# Reading a nanobody interface with glutathione peroxidase

The target is a protein from Basidiomycota fungi, annotated as a glutathione peroxidase. The site of interest spans its N-terminal helix, a β-strand and neighbouring helices.

Target sequence: MAAKQAAEKLISEHLVAVFSKSYCPYCSQAKSVIDKLGLDKSKVGILELDQMGSEGSDIQAYLQDKTGQRTVPNIFINQNHLGGCSDLLDAQKSGKLQKLIQ

The binder is a 123-residue nanobody (VHH), numbered sequentially rather than by an antibody scheme.

Starting sequence: QVQLVESGGALVQPGGSLRLSCAASGFTSGIAYMRWYRQAPGKEREWVAGILYILDLPSYEDSVKGRFTISRDDARNTVYLQMNSLKPEDTAVYYCAANERTGGYGAFGKAYWGQGTQVTVSS

This is the structural model for those sequences.
């Protein structure tokens, strides 16, 4: 299935993978946090699901099946599911985010 | 000035083939995502196929899988839609759309649209 392939490829090929919607304030906040990490651009991958037609909806459904989370942002670090914006902020505040990206 | 120009639309018989082209110009920050939509008379515009530049990964709407192929030619800044085994229900105006890249992570910037090319499949 193209959606599974796209999602897994984004996750496998990037240290930080973000499934996003361009109009979502939480997605914008998550992107800001990730930008401040100063990672090489090749280590971060972002898809804007709202701009991908039915493929975007299928990816979102696939991620719900994979992780239990339908909402965006949907964030993976080092191929492991981190969660949404609140999970990213919690990891940032605790110092865990810095350890996850090394 | 950013432009997308579609070409290749024509009248064809059922079972025939067409190749659509979408020539892009003016994308100084590069392209993140290029895609084809179609709109039949009286219907909503629907996504047909797309290609994610950061993954070099094509994807297709179920009704066109196995019949349509999207590809890119970076030297010519052009995306193609090869349409085989055409059916009357494929009749539509086909639009190319592209998102400019923004930031360093392949993020999607502003979307631009072409003006469309008519494909007619006579029954």

Every structure and binding effect described here is computed, not measured.

## Leu57Tyr

The starting design has no reliable pose, so the partners of its CDR2 residue Leu57 are unknown. Does Leu57Tyr enhance predicted affinity?

No, it diminishes it. The pose stays uncertain, so contacts cannot explain why.

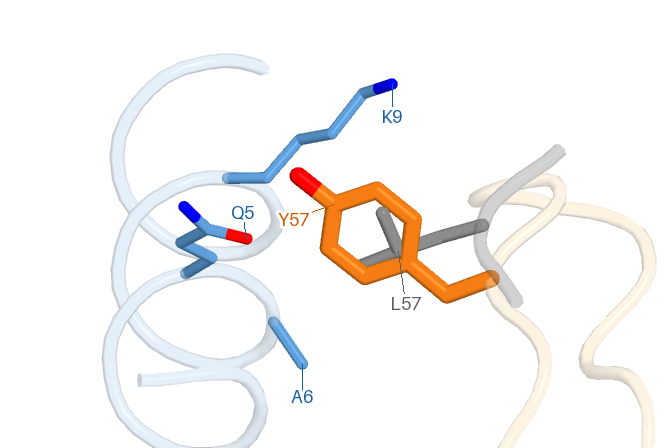
Leu57Tyr, with the old side chain gray, the new one orange, and target Gln5, Ala6 and Lys9 blue. In every panel, a dashed line is a polar contact in that particular model; only those that persist from model to model count as bonds in the text.

## Ala107Gln

Ala107, in the binder's CDR3, likewise has no known partners. What does Ala107Gln do to predicted affinity?

It raises it greatly, and this becomes the best design so far. A defined pose appears, with Gln107 against Ile46 on the target's strand. The longer side chain may reach a surface that alanine cannot.

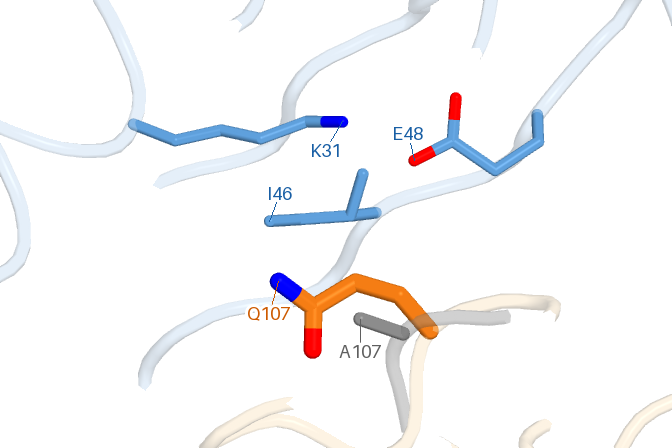
Ala107Gln with target Lys31, Ile46 and Glu48.

## Tyr105Arg

In CDR3, Tyr105 hydrogen-bonds to target Asp35 and rests against Lys41, Val44 and Ile46. Is Tyr105Arg predicted to be affinity-enhancing, affinity-reducing or neutral?

It is strongly reducing, so tyrosine stays. The binder can no longer be placed reliably. Arginine could pair with Asp35, but probably replaces the ring poorly against valine and isoleucine.

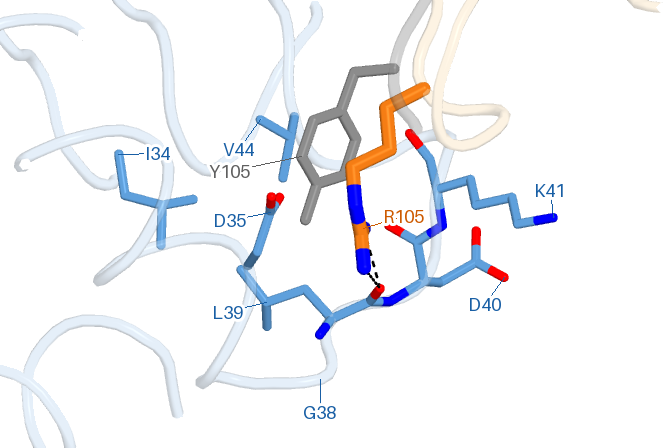
Tyr105Arg with target Ile34, Asp35, Lys41 and Val44.

## Leu55Ile/Gly104Arg

Leu55 in CDR2 touches target Ala6, Lys9 and Leu10, while Gly104 in CDR3 only grazes target Lys41. With Leu55Ile/Gly104Arg, would the nanobody be predicted to bind more poorly?

No, better, and both substitutions are carried forward. Ile55 keeps those helix contacts and adds a backbone hydrogen bond to Lys9. Arg104 lies against target Asp35 and Lys41, forming a salt bridge with the aspartate. These gains seem to outweigh the loss of binder Leu52's contact with target Leu47 and of hydrogen bonds from binder Ser59 and Asn99 to target Glu55 and Gln51. Neither substitution can be credited alone.

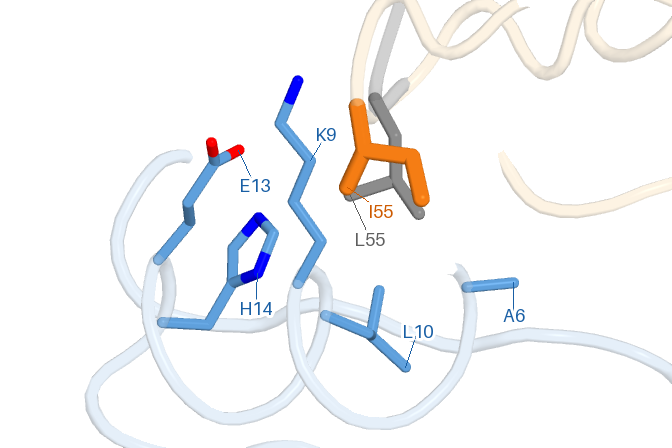
Leu55Ile with target Ala6, Lys9 and Leu10.

## Ile55Asn

Binder Ile55 now sits on target Ala6, Lys9 and Leu10. Would Ile55Asn be expected to outcompete the best design so far?

No, it is predicted to lose by a wide margin, and no dependable pose remains. A polar amide probably suits this greasy stretch of helix less than leucine or isoleucine does.

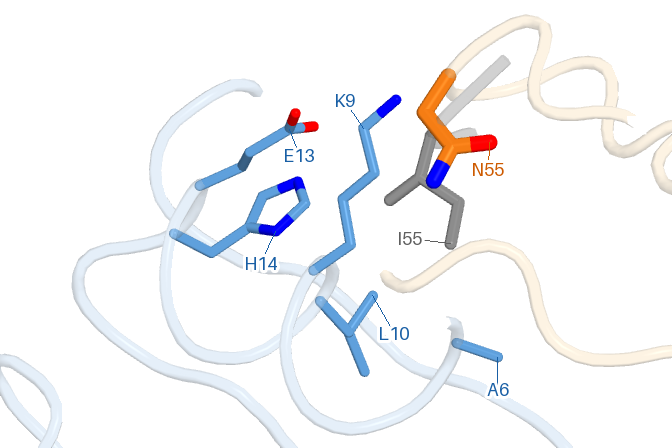
Ile55Asn, laid onto the earlier design's pose, with target Ala6, Lys9 and Leu10.

## Phe108Glu

Phe108 in CDR3 contacts target Leu47, Glu48, Gln51 and Met52. Would Phe108Glu be an upgrade for predicted binding?

Yes, a large one, and it is kept. Glu108 still touches Leu47 and Met52, and it hydrogen-bonds to the backbone of Glu48. Elsewhere, binder Tyr37 gains a hydrogen bond to target Glu55 and binder Asn99 to the Gln51 backbone, although binder Arg104 comes close to the like charge of target Lys41. The carboxylate plausibly anchors the loop to the strand as a phenyl ring cannot.

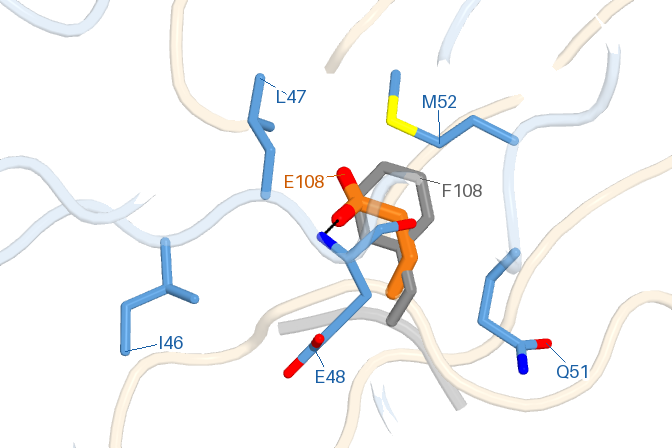
Phe108Glu with target Leu47, Glu48, Gln51 and Met52.

## Ser59Trp

Ser59 in CDR2 just brushes target Ala2. Does Ser59Trp show higher predicted affinity than the best design so far?

No, far lower. The pose becomes uncertain, perhaps because a bulky ring here disturbs how the binder sits.

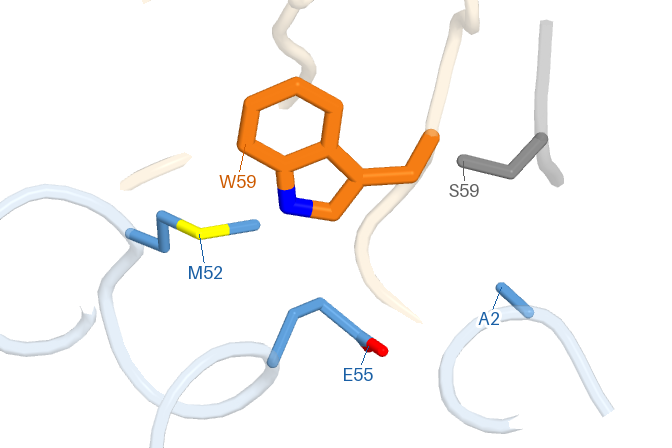
Ser59Trp with target Ala2, Met52 and Glu55.

## Tyr33Ile/Ile54Leu

Tyr33 in CDR1 leans on target Met52 and hydrogen-bonds to Glu55. Ile54 in CDR2 fits against target Leu10, His14 and Gly45. What does Tyr33Ile/Ile54Leu do to computed affinity?

It reduces it sharply. Ile33 keeps Met52 but cannot bond to Glu55, and binder Tyr37 loses its bond there too. Leu54 retains only His14. Either the missing hydroxyl or the shifted branching could be responsible.

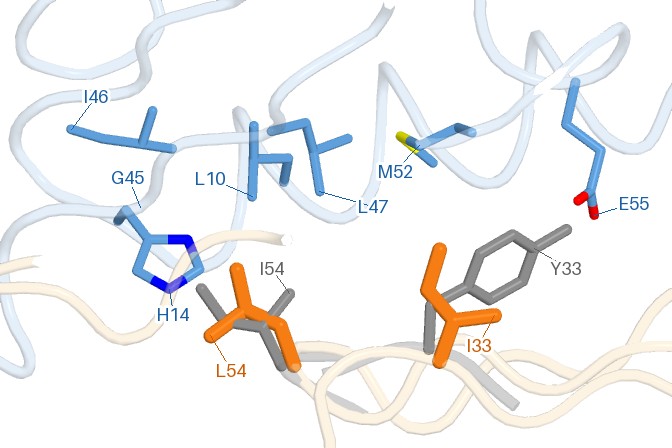
Tyr33Ile/Ile54Leu with target Leu10, His14, Gly45, Met52 and Glu55.

## Leu57Ser

In the best design so far, binder Leu57 lies against target Gln5 and Ala6. Does Leu57Ser enhance predicted affinity, reduce it or leave it unchanged?

It reduces it. Ser57 touches target Lys9 instead, and probably covers the helix less well than leucine.

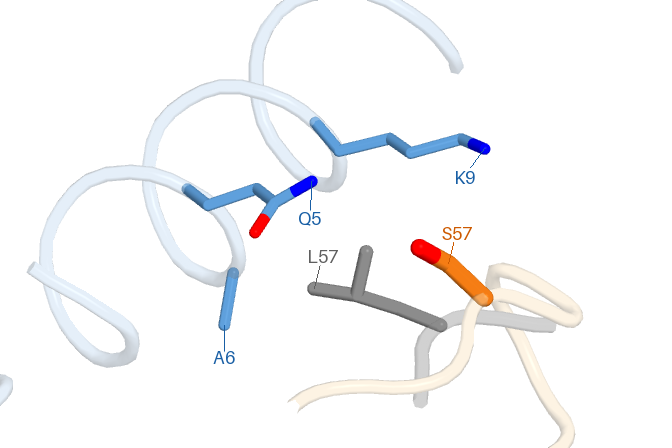
Leu57Ser with target Gln5, Ala6 and Lys9.

## Tyr105Phe

Binder Tyr105 still hydrogen-bonds to target Asp35 and contacts Lys41, Val44 and Ile46. Would Tyr105Phe make a poorer binder in the prediction?

Yes, a poorer one. Phe105 touches all those residues but lacks the hydrogen bond, and binder Tyr33 loses its bond to target Glu55. Since only the hydroxyl is removed, its bond to Asp35 likely matters.

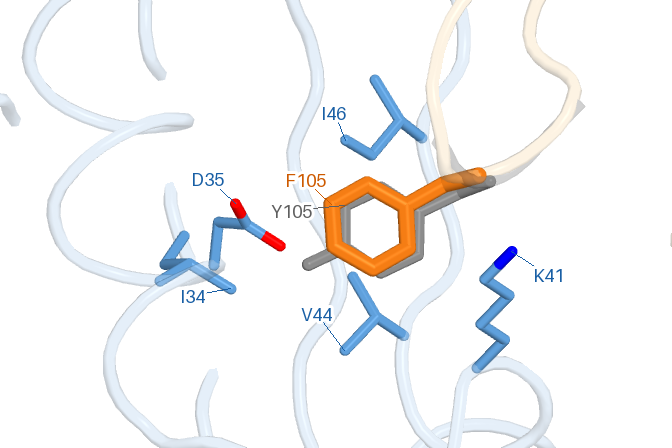
Tyr105Phe with target Asp35, Lys41, Val44 and Ile46.

## Leu57Asn

Leu57Asn puts an amide of similar size where the binder's leucine meets target Gln5 and Ala6. Would this design be expected to beat the best design so far?

No, it is predicted to fall far behind. Asn57 hydrogen-bonds to Gln5 and touches Lys9, but leaves Ala6. Binder Tyr37 also loses target Glu55, and binder Glu108 loses target Leu47. The new bond apparently cannot repay the lost nonpolar fit.

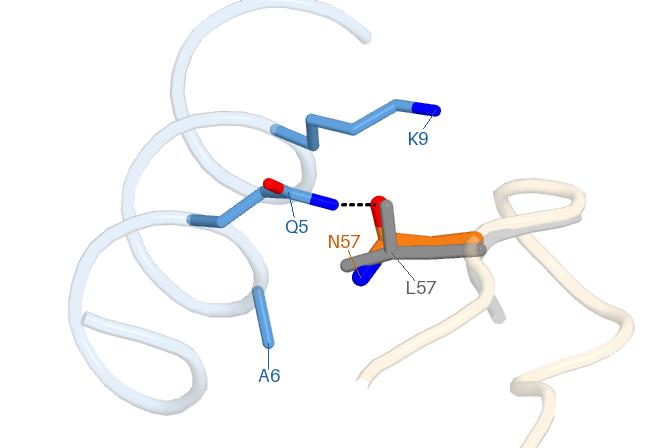
Leu57Asn with target Gln5, Ala6 and Lys9.

## Tyr33Gln

Binder Tyr33 both covers target Met52 and bonds to Glu55. Would swapping in glutamine upgrade predicted binding?

No, it is a steep downgrade. Gln33 keeps the Glu55 bond but loses Met52, while binder Ser59 replaces Tyr37 as a partner of Glu55. Hydrogen bonding without the ring seems insufficient.

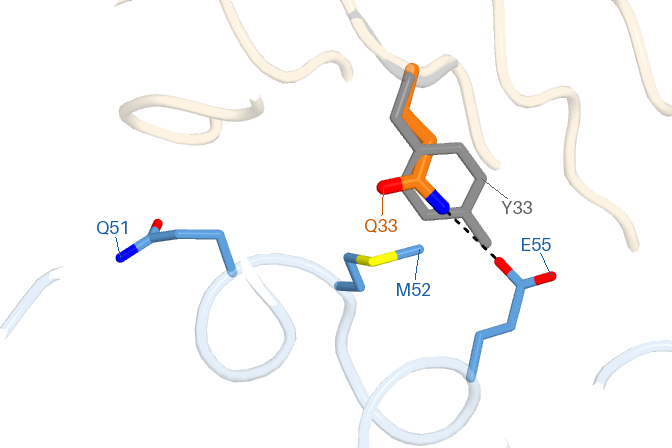
Tyr33Gln with target Gln51, Met52 and Glu55.

## Ile54Leu/Asn99Gly

Binder Ile54 touches target Leu10, His14 and Gly45, and Asn99 in CDR3 bonds to the backbone of target Gln51. Does Ile54Leu/Asn99Gly enhance modelled affinity?

No, it greatly diminishes it. Leu54 again keeps only His14, and Gly99 makes no lasting contact. Binder Arg35 takes over the Gln51 bond, but binder Tyr33 and Tyr37 lose target Glu55, and Tyr33 leaves Met52. Both designs containing Leu54 fare badly, though neither isolates it.

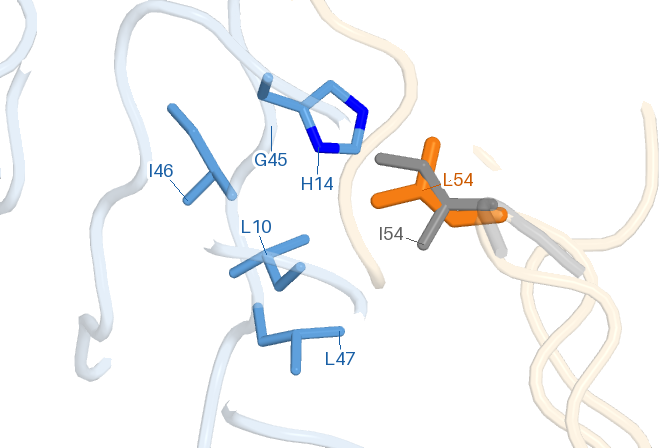
Ile54Leu with target Leu10, His14 and Gly45.

## Leu52Trp/Ser59Phe

In CDR2, Leu52 rests on target Leu47 and Met52, while Ser59 scarcely reaches target Ala2. Is Leu52Trp/Ser59Phe favorable, unfavorable or neutral for predicted affinity?

It is highly unfavorable. Trp52 adds target Leu49 and Ile59 to its contacts, and Phe59 meets target Ala2, Ala6 and Glu55. Yet binder Tyr33, Tyr37 and Asn99 lose their hydrogen bonds, and binder Glu108 nears the like charge of target Glu48. The added bulk may push polar partners out of register.

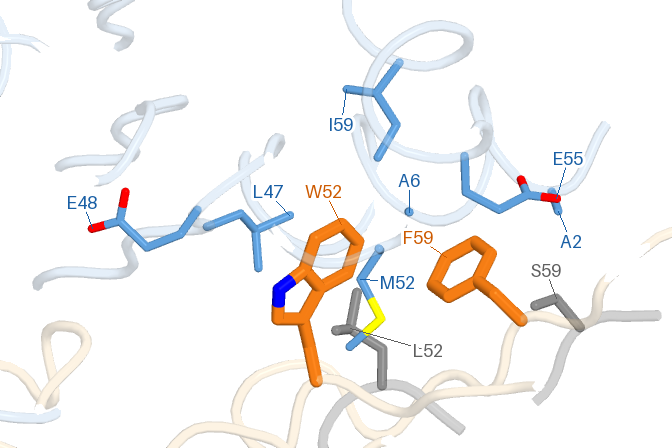
Leu52Trp/Ser59Phe with target Ala2, Leu47, Met52, Glu55 and Ile59.

## Leu52Tyr

Leu52Tyr changes only the binder's leucine beside target Leu47 and Met52. Would predicted binding be poorer?

Yes, much poorer. Tyr52 keeps only Met52, and binder Ile54 loses target Leu10. As with tryptophan, the ring may be too large for this space.

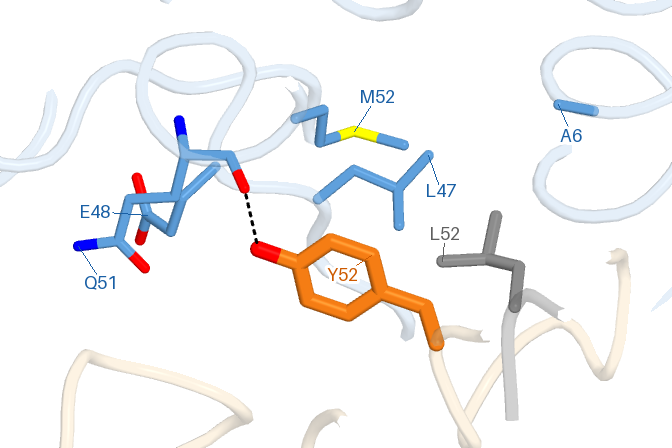
Leu52Tyr with target Leu47, Gln51 and Met52.

## Gln107Ile

Binder Gln107 now lies along target Ile46 and Glu48. Would Gln107Ile be expected to outcompete the best design so far?

No, it is predicted to lose heavily, and its pose is unresolved. Since alanine also does poorly, this position seems to favor glutamine's reach and polar tip.

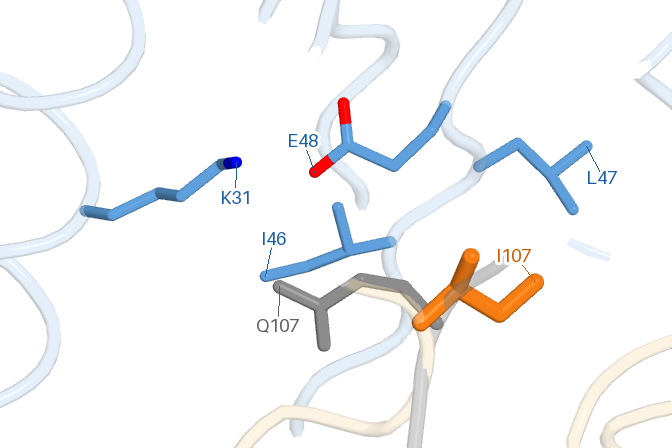
Gln107Ile with target Lys31, Ile46 and Glu48.

## Leu55Ile/Gly104Arg/Ala107Gln/Phe108Glu

The best design overall carries these substitutions. It is predicted to bind far better than the start, with a confidently modelled interface.

Final sequence: QVQLVESGGALVQPGGSLRLSCAASGFTSGIAYMRWYRQAPGKEREWVAGILYIIDLPSYEDSVKGRFTISRDDARNTVYLQMNSLKPEDTAVYYCAANERTGRYGQEGKAYWGQGTQVTVSS

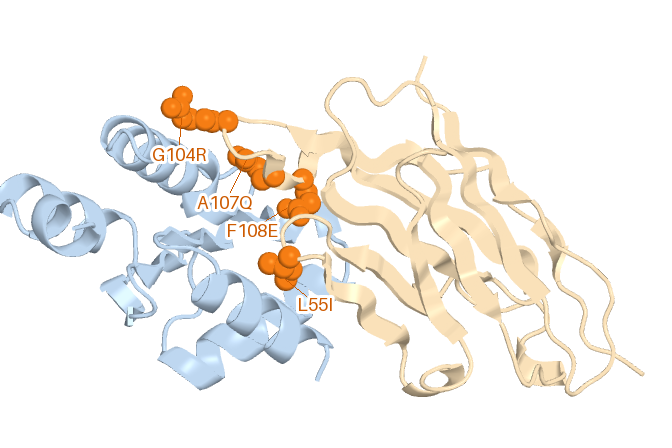
The final complex, with the target pale blue, the binder pale orange and side chains that differ from the start as orange spheres.

## What this target wants from a binder

Along the target's N-terminal helix, the predictions favor aliphatic CDR2 side chains: Ile54, Ile55 and Leu57. Near the strand and target Asp35, they favor CDR3 residues that combine packing with polarity: Tyr105 with its hydroxyl, Gln107 with its length, and Glu108 with its bond to the target backbone. Arg104 belongs to this patch, though its separate contribution is unknown.

Around target Gln51, Met52 and Glu55, the favored arrangement has binder Leu52 and Tyr33 covering the methionine, framework Trp47 against Glu55, and Tyr33, Tyr37 and Asn99 supplying hydrogen bonds.

The predictions argue against small polar residues at binder positions 55 and 57, aromatic bulk at 52, 57 and 59, and replacing the tyrosines at 33 and 105. They favor preserving this fit over adding contacts that disrupt it.